# Design review: a nanobody against a gammaproteobacterial N-acetyltransferase domain

The starting design was a nanobody (VHH) that sat on its target, an N-acetyltransferase domain-containing protein from Gammaproteobacteria, mainly through CDR2 and CDR3.

Target sequence: MKPDLTGSRIVLRTIGPQDAADLFEIYGNPLTMEFASDPCFTSPAMVVQMMASVVRLEQMGESLEWAIVEREGNRVIGTCGLHSFSETGHSCEVGCLLNAAYWRRGFMSEALGLLFAHATTLGVTCLTADIDADNVRSIALFEKLGFKAHAGRYQRMLPFI

Starting nanobody: EVQLVESGGGVVQPGRSLRLSCAASGFTLSDYSMHWVRQAPGKGLEWIGNIKRGGITNYNPSLKSLVTISRDDSTNTLYLQMNSLRAEDTAIYYCARRSPSKGRFFRDLEGFESWGKGTLVTVSS

This is the structural model for those sequences.
Amino acid sequence: MKPDLTGSRIVLRTIGPQDAADLFEIYGNPLTMEFASDPCFTSPAMVVQMMASVVRLEQMGESLEWAIVEREGNRVIGTCGLHSFSETGHSCEVGCLLNAAYWRRGFMSEALGLLFAHATTLGVTCLTADIDADNVRSIALFEKLGFKAHAGRYQRMLPFI
Amino acid sequence: EVQLVESGGGVVQPGRSLRLSCAASGFTLSDYSMHWVRQAPGKGLEWIGNIKRGGITNYNPSLKSLVTISRDDSTNTLYLQMNSLRAEDTAIYYCARRSPSKGRFFRDLEGFESWGKGTLVTVSS
């Protein structure tokens, strides 16, 4: 089981059944999903499938996914996680998505800060991100967070603990 | 051509152990995440566990104490050891190769690109 990660305005926690309506608002919105690698959700049944997939992929050792919860409103405003771990577990890919209504307010920056600190405790020393070249908002955010273009992706090194 | 051939099934008494094999050809087994999946009569697919490229294994929590996955790179063969077999373990057992994923979700069932024909295990007294 993965821990809750608490920030000043958000908490990263395990995705649960109570999150279904908020997740459908996120994943059912074409604006929010413009550059996402997952399909835009067309029905609430896809949220149920997503939640089951999150549990199974964690069991398979393939990913760790968190809900991004805004503390003031106690609602899920996005998701973030780690996946595609290397053989040694020292490298992995970052995935994230934020409800478009919450863009440009520093929420994703705070969420990723919590996530990267946690990745360090897992022994991860290299993070990568696959960001569409047209997704200028995400590129700017990841560059601000210390990622640099490398071999067609974005990469950031973390301290070894 | 990628092929996966399961073997070792049959009729076995409750409480006994059985080892299933999956012979792989057309690719190097250790280059992929390899999985065991089963389907009991009238039921959906149930994921048993995997062995990742680096040898780390993960198991369905409900089966973790009963199964062990291993591979032999010299024979390009995947194994499933099953212990203390019960009647509810009666199923067709498949090995499957993990495909490259698309997106962050929905990869748990749609991420398998190659499947064997399966081997039937019947647990009967």

Numbering is sequential along each chain and follows no antibody scheme. All structures and binding effects were computed, not measured, and could be mistaken.

In CDR3, R104 reached the target's strands at E65, T79 and G95. Binder F105 and F106 lay between the target's helices and its loop around D38, while binder R107 and D108 rested against target L57. A second patch surrounded the helical target residues Q59 and M60, drawing on binder H35, W47, N50, N58 and P61. Binder K52 hydrogen-bonded to the backbone of target G61, and binder R53 and G54 met target E87.

## 1. N to D at position 58 and F to E at position 106

The predicted affinity of this variant came out behind that of the starting design, which remained the incumbent. In CDR2, N58 had touched target M60 and hydrogen-bonded to its backbone. In CDR3, F106 had lain against target P39, F41, Q49 and M50. The variant could not be placed reliably. A carboxylate probably suited that largely nonpolar surface poorly, but neither substitution was tested alone.

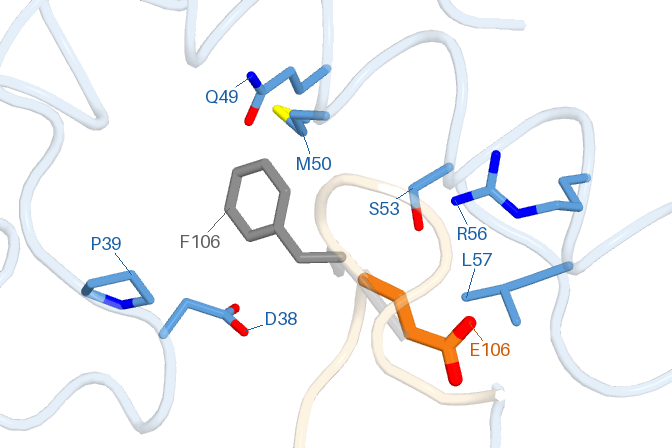
F to E at position 106, with the old side chain gray, the new one orange, and target residues including P39, Q49 and M50 blue. Here and below, any dashes link polar atoms that lie close in one sampled model; the text counts only contacts that most of the models share.

## 2. F to W at position 106

Tryptophan here was predicted to do essentially nothing to binding, and F106 stayed. The larger ring kept target P39 and Q49 and reached M46, but left F41 and M50. Hydrogen bonds to target S53 from this position's backbone and from binder D108 disappeared, while binder R98 gained contact with target E62. The site appeared to tolerate another aromatic ring without rewarding its size.

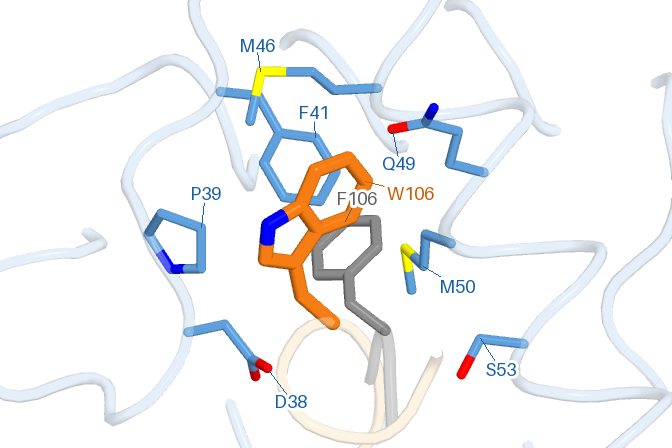
F to W at position 106, with target P39, F41, M46, Q49 and M50.

## 3. R to Q at position 104 and F to Q at position 106

Set against the incumbent, this variant had inferior predicted binding and was dropped. No dependable model of the complex emerged. Glutamine lacked both the charge that R104 had paired with target E65 and the ring that F106 had laid against target P39 and F41. Either loss could have been responsible.

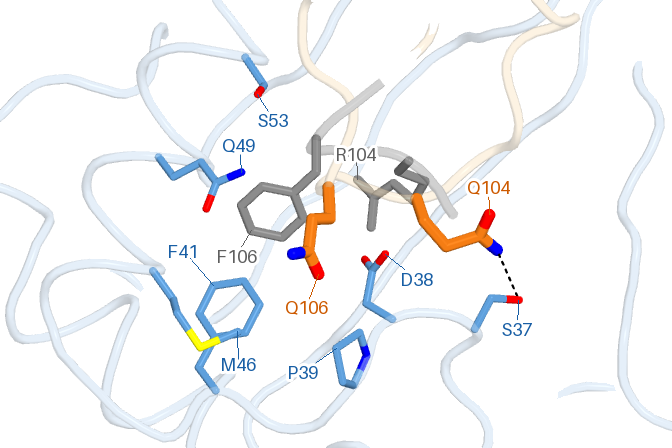
R to Q at position 104 and F to Q at position 106, with target S37, D38, P39 and F41.

## 4. G to Y at position 54

The modelled affinity came out even with the incumbent's, so glycine was retained. This CDR2 position had hydrogen-bonded through its backbone to E87, in a target loop. Tyrosine leaned against the same glutamate instead, and binder D108 lost its hydrogen bond to target S53. The added packing seemed only to offset what was given up.

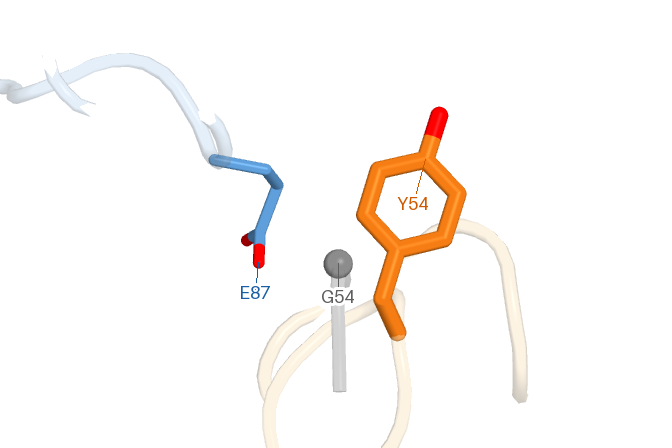
G to Y at position 54, with target E87.

## 5. N to Y at position 50 and G to H at position 103

The prediction for this pair was reduced binding, and neither substitution was kept. N50, in CDR2, had hydrogen-bonded to the backbone of target M60, whereas G103, in CDR3, had only grazed target S37 and D38. The variant's position on the target was uncertain. A bulky ring may have disrupted the asparagine's close fit, although the histidine could also have contributed.

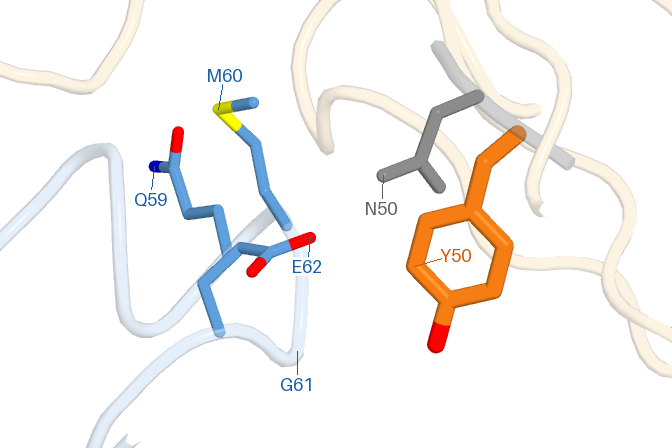
N to Y at position 50, with target Q59, M60, G61 and E62.

## 6. N to Q at position 58

Compared with the incumbent, the glutamine variant was computed to bind less well, and N58 stayed. The amide was preserved but extended by one methylene, which might have spoiled its hydrogen bond to the backbone of target M60. Without a trustworthy bound structure, that remained a conjecture.

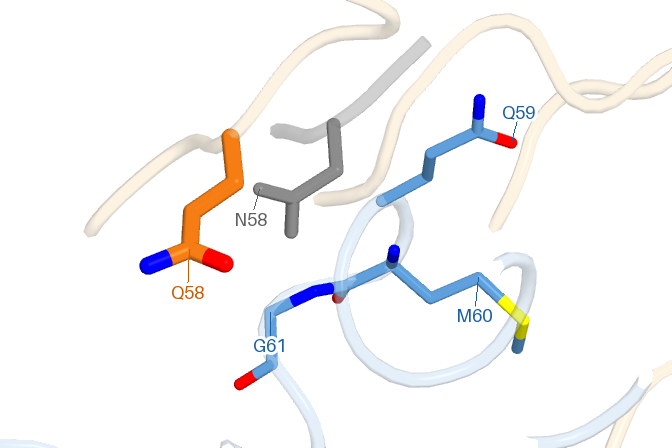
N to Q at position 58, with target Q59, M60 and G61.

## 7. R to Y at position 104

Predicted affinity fell behind the incumbent's, and arginine was retained. R104 had formed a salt bridge with target E65, hydrogen-bonded to T79 and pressed against G95. The tyrosine variant settled into no reliable arrangement. Because this substitution stood alone, it suggested that the target's strands favored a long, positively charged side chain over a rigid, neutral ring.

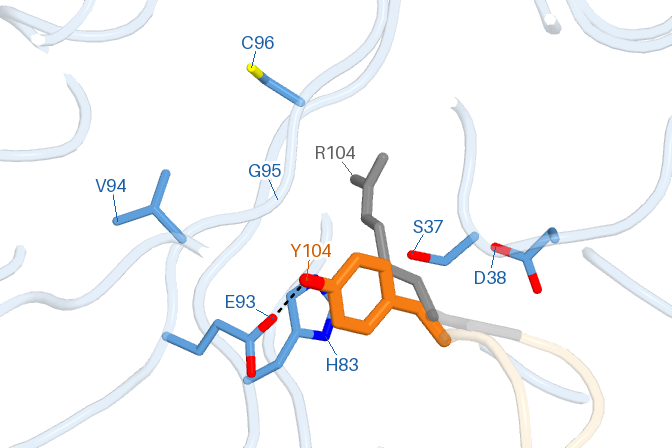
R to Y at position 104, with target D38, H83, G95 and C96.

## 8. G to L at position 103

Leucine was predicted to enhance binding greatly, and this variant became the incumbent. Where glycine had scarcely met the target loop, leucine packed against D38. Its neighbors also engaged more fully: binder R104 added hydrogen bonds from its backbone to target S37 and to the backbone of target G95, and the backbone of binder F106 bonded to target D38. Binder D108 lost its hydrogen bond to target S53. Replacing a flexible glycine plausibly steadied CDR3 as well as adding contact surface.

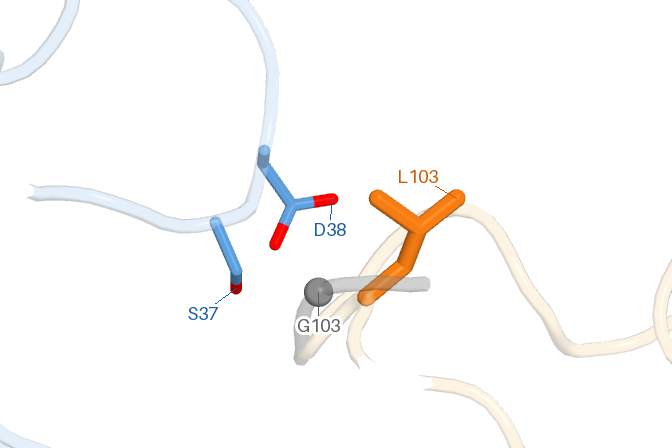
G to L at position 103, with target S37 and D38.

## 9. N to Y at position 58 and E to D at position 113

Against the L103 incumbent, this variant's computed binding was superior, and both substitutions were carried forward. Tyrosine gave up the hydrogen bond to the backbone of target M60 but covered both M60 and G61, where the helix gave way to a loop. Binder R53 also regained its salt bridge with target E87. Position 113, in CDR3, made no lasting target contact with either side chain, so tyrosine was the likelier contributor, though its effect was not isolated.

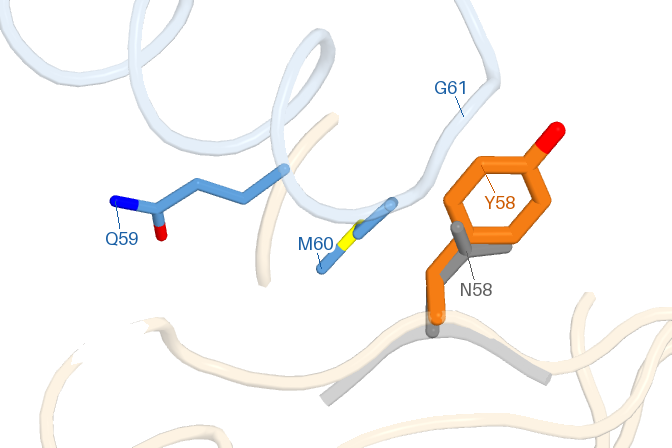
N to Y at position 58, with target Q59, M60 and G61.

## 10. Y to I at position 58

The expected affinity came out behind the incumbent's, and Y58 stayed. Isoleucine still touched target M60 but no longer reached G61, and binder R53 lost its packing against target E87. Hydrophobicity alone was apparently insufficient, perhaps because the short, branched side chain covered too little of the helix end.

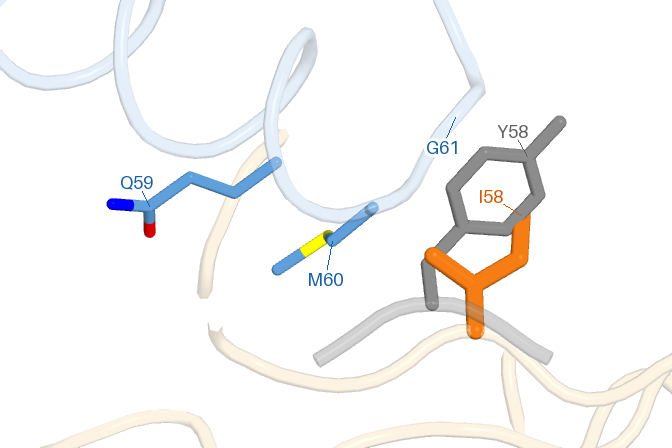
Y to I at position 58, with target Q59, M60 and G61.

## 11. D to E at position 108

The longer acid was predicted to reduce binding and was not adopted. It preserved the aspartate's contacts with target S53, R56 and L57, and both it and the backbone of binder F106 gained hydrogen bonds to S53. However, binder H35 parted from target M60, and binder R104 and F105 lost backbone hydrogen bonds to target S37 and S53, respectively. The local gain seemed to come at the expense of the surrounding fit.

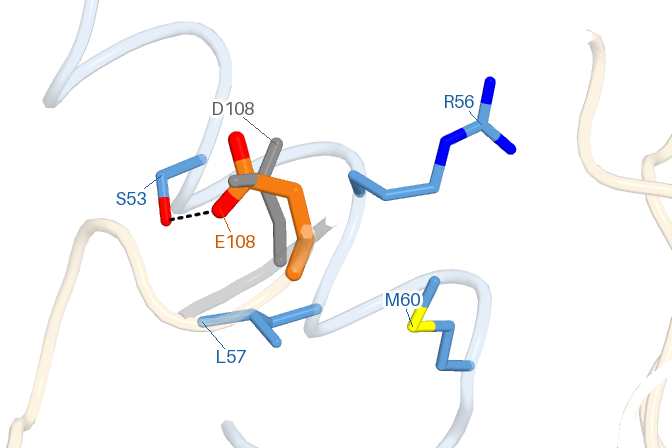
D to E at position 108, with target S53, R56, L57 and M60.

## 12. I to T at position 56 and P to F at position 100

The modelled binding of this variant was indistinguishable from the incumbent's, and neither substitution was kept. Position 56 in CDR2 and position 100 in CDR3 had no persistent contact with the target before or after. That probably explained why such marked changes in chemistry mattered so little.

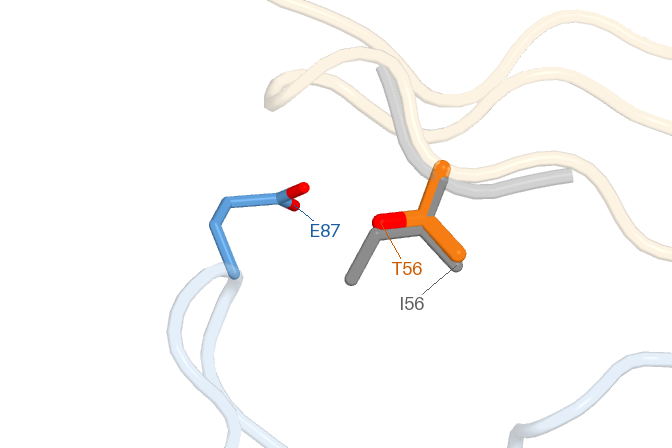
I to T at position 56, with target E87.

## 13. Y to R at position 58

Predicted affinity came out level, leaving tyrosine in place. Arginine spanned target M60 and G61 just as the ring had, and binder L109 picked up contact with target R56. Taken with the isoleucine result, this suggested that reaching both M60 and G61 mattered more than aromatic character.

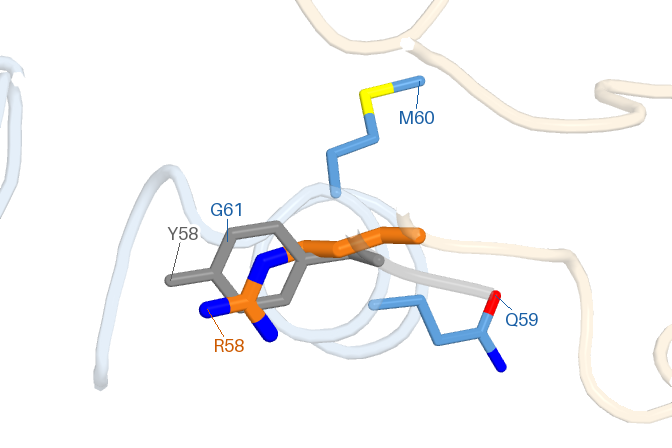
Y to R at position 58, with target Q59, M60 and G61.

## 14. F to S at position 105

The prediction was a large reduction in binding, and phenylalanine stayed. F105 had nestled among target Y27, D38, M50, V54 and E65, with backbone hydrogen bonds to D38 and S53. Serine offered only a hydrogen bond to D38. Binder L103 and F106 also stopped packing against that residue, and the salt bridge from binder R53 to target E87 broke, although binder R104 gained contact with target H83. The ring appeared both to fill a pocket and to support its neighbors.

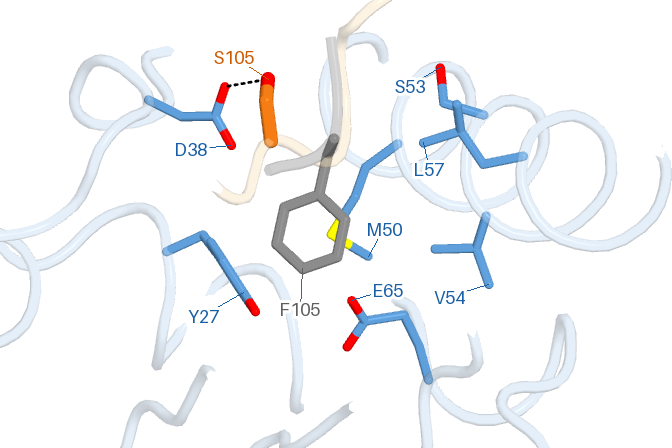
F to S at position 105, with target Y27, D38, M50, V54 and E65.

## 15. N to F at position 50 and R to H at position 98

Set beside the incumbent, this variant was far inferior in computed binding and was discarded. It yielded no convincing bound arrangement. Phenylalanine could not reproduce the side-chain hydrogen bond from N50 to the backbone of target M60. In CDR3, a shorter, mostly neutral histidine was unlikely to maintain the salt bridge that R98 had made with target E62. The two effects could not be separated.

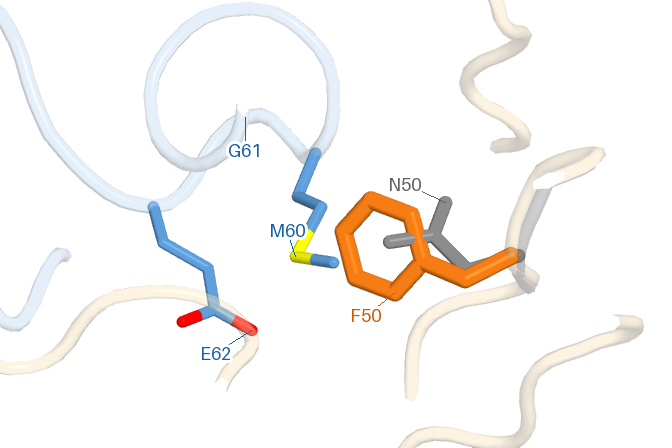
N to F at position 50, with the variant laid onto the earlier design's pose beside target M60, G61 and E62.

## 16. H to M at position 35

The predicted affinity trailed the incumbent's, so this CDR1 histidine was retained. Methionine touched target M60 as histidine had. Elsewhere, binder K52 gained a salt bridge with target E62, and binder D108 and L109 gained contacts with target M60 and R56, respectively. These contacts did not explain the decline.

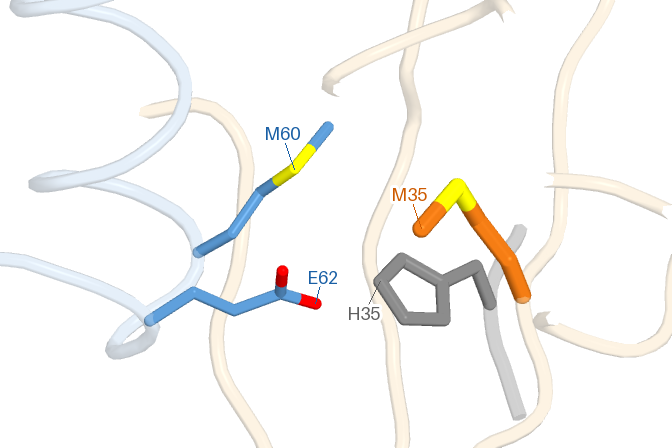
H to M at position 35, with target M60 and E62.

## 17. D to Y at position 108

Tyrosine was predicted to enhance binding, and the variant became the incumbent. The ring kept contact with target S53 and R56 and exchanged L57 for M60, while binder E110 gained a hydrogen bond to target Q49. Despite the nearby target arginine, neither acid at position 108 had formed a salt bridge with it. This helix face seemed better served by a broad ring than by negative charge.

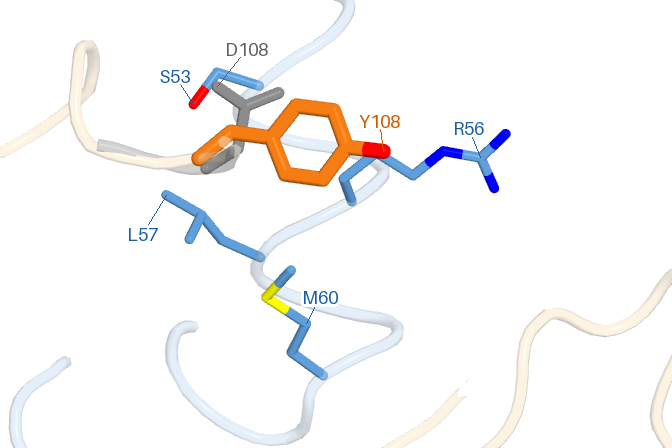
D to Y at position 108, with target S53, R56, L57 and M60.

## The final design and what the target favored

The best design was variant 17, predicted to bind far better than the start and modelled with a confident interface. It carried N to Y at position 58, G to L at position 103, D to Y at position 108 and E to D at position 113.

Final nanobody: EVQLVESGGGVVQPGRSLRLSCAASGFTLSDYSMHWVRQAPGKGLEWIGNIKRGGITYYNPSLKSLVTISRDDSTNTLYLQMNSLRAEDTAIYYCARRSPSKLRFFRYLEGFDSWGKGTLVTVSS

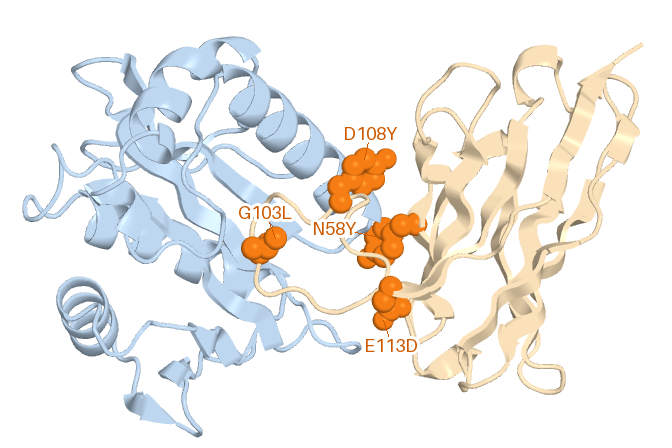
The whole final complex, with the target pale blue, the binder pale orange and the side chains that differ from the start as orange spheres.

The predictions favored an interface built on binder positions 103 to 106: leucine at 103 against target D38, arginine at 104 paired with target E65, phenylalanine at 105 among target Y27, M50 and V54, and an aromatic ring at 106 over target P39. Around target M60, they favored tyrosine at binder position 108, histidine over methionine at 35, and a side chain at 58 that also reached target G61, whether tyrosine or arginine. Binder N50 and R98 looked worth preserving, though they were changed only in paired substitutions.

The predictions argued against serine at 105, tyrosine at 104, glutamate at 108, and glutamine or isoleucine at 58. Less directly, they disfavored glutamate or glutamine at 106 and aromatic bulk at 50. Substitutions at 54, 56 and 100 offered no evident benefit. Overall, they favored broader packing on the target's D38 loop and M60 helix, with the existing charge pairs left intact.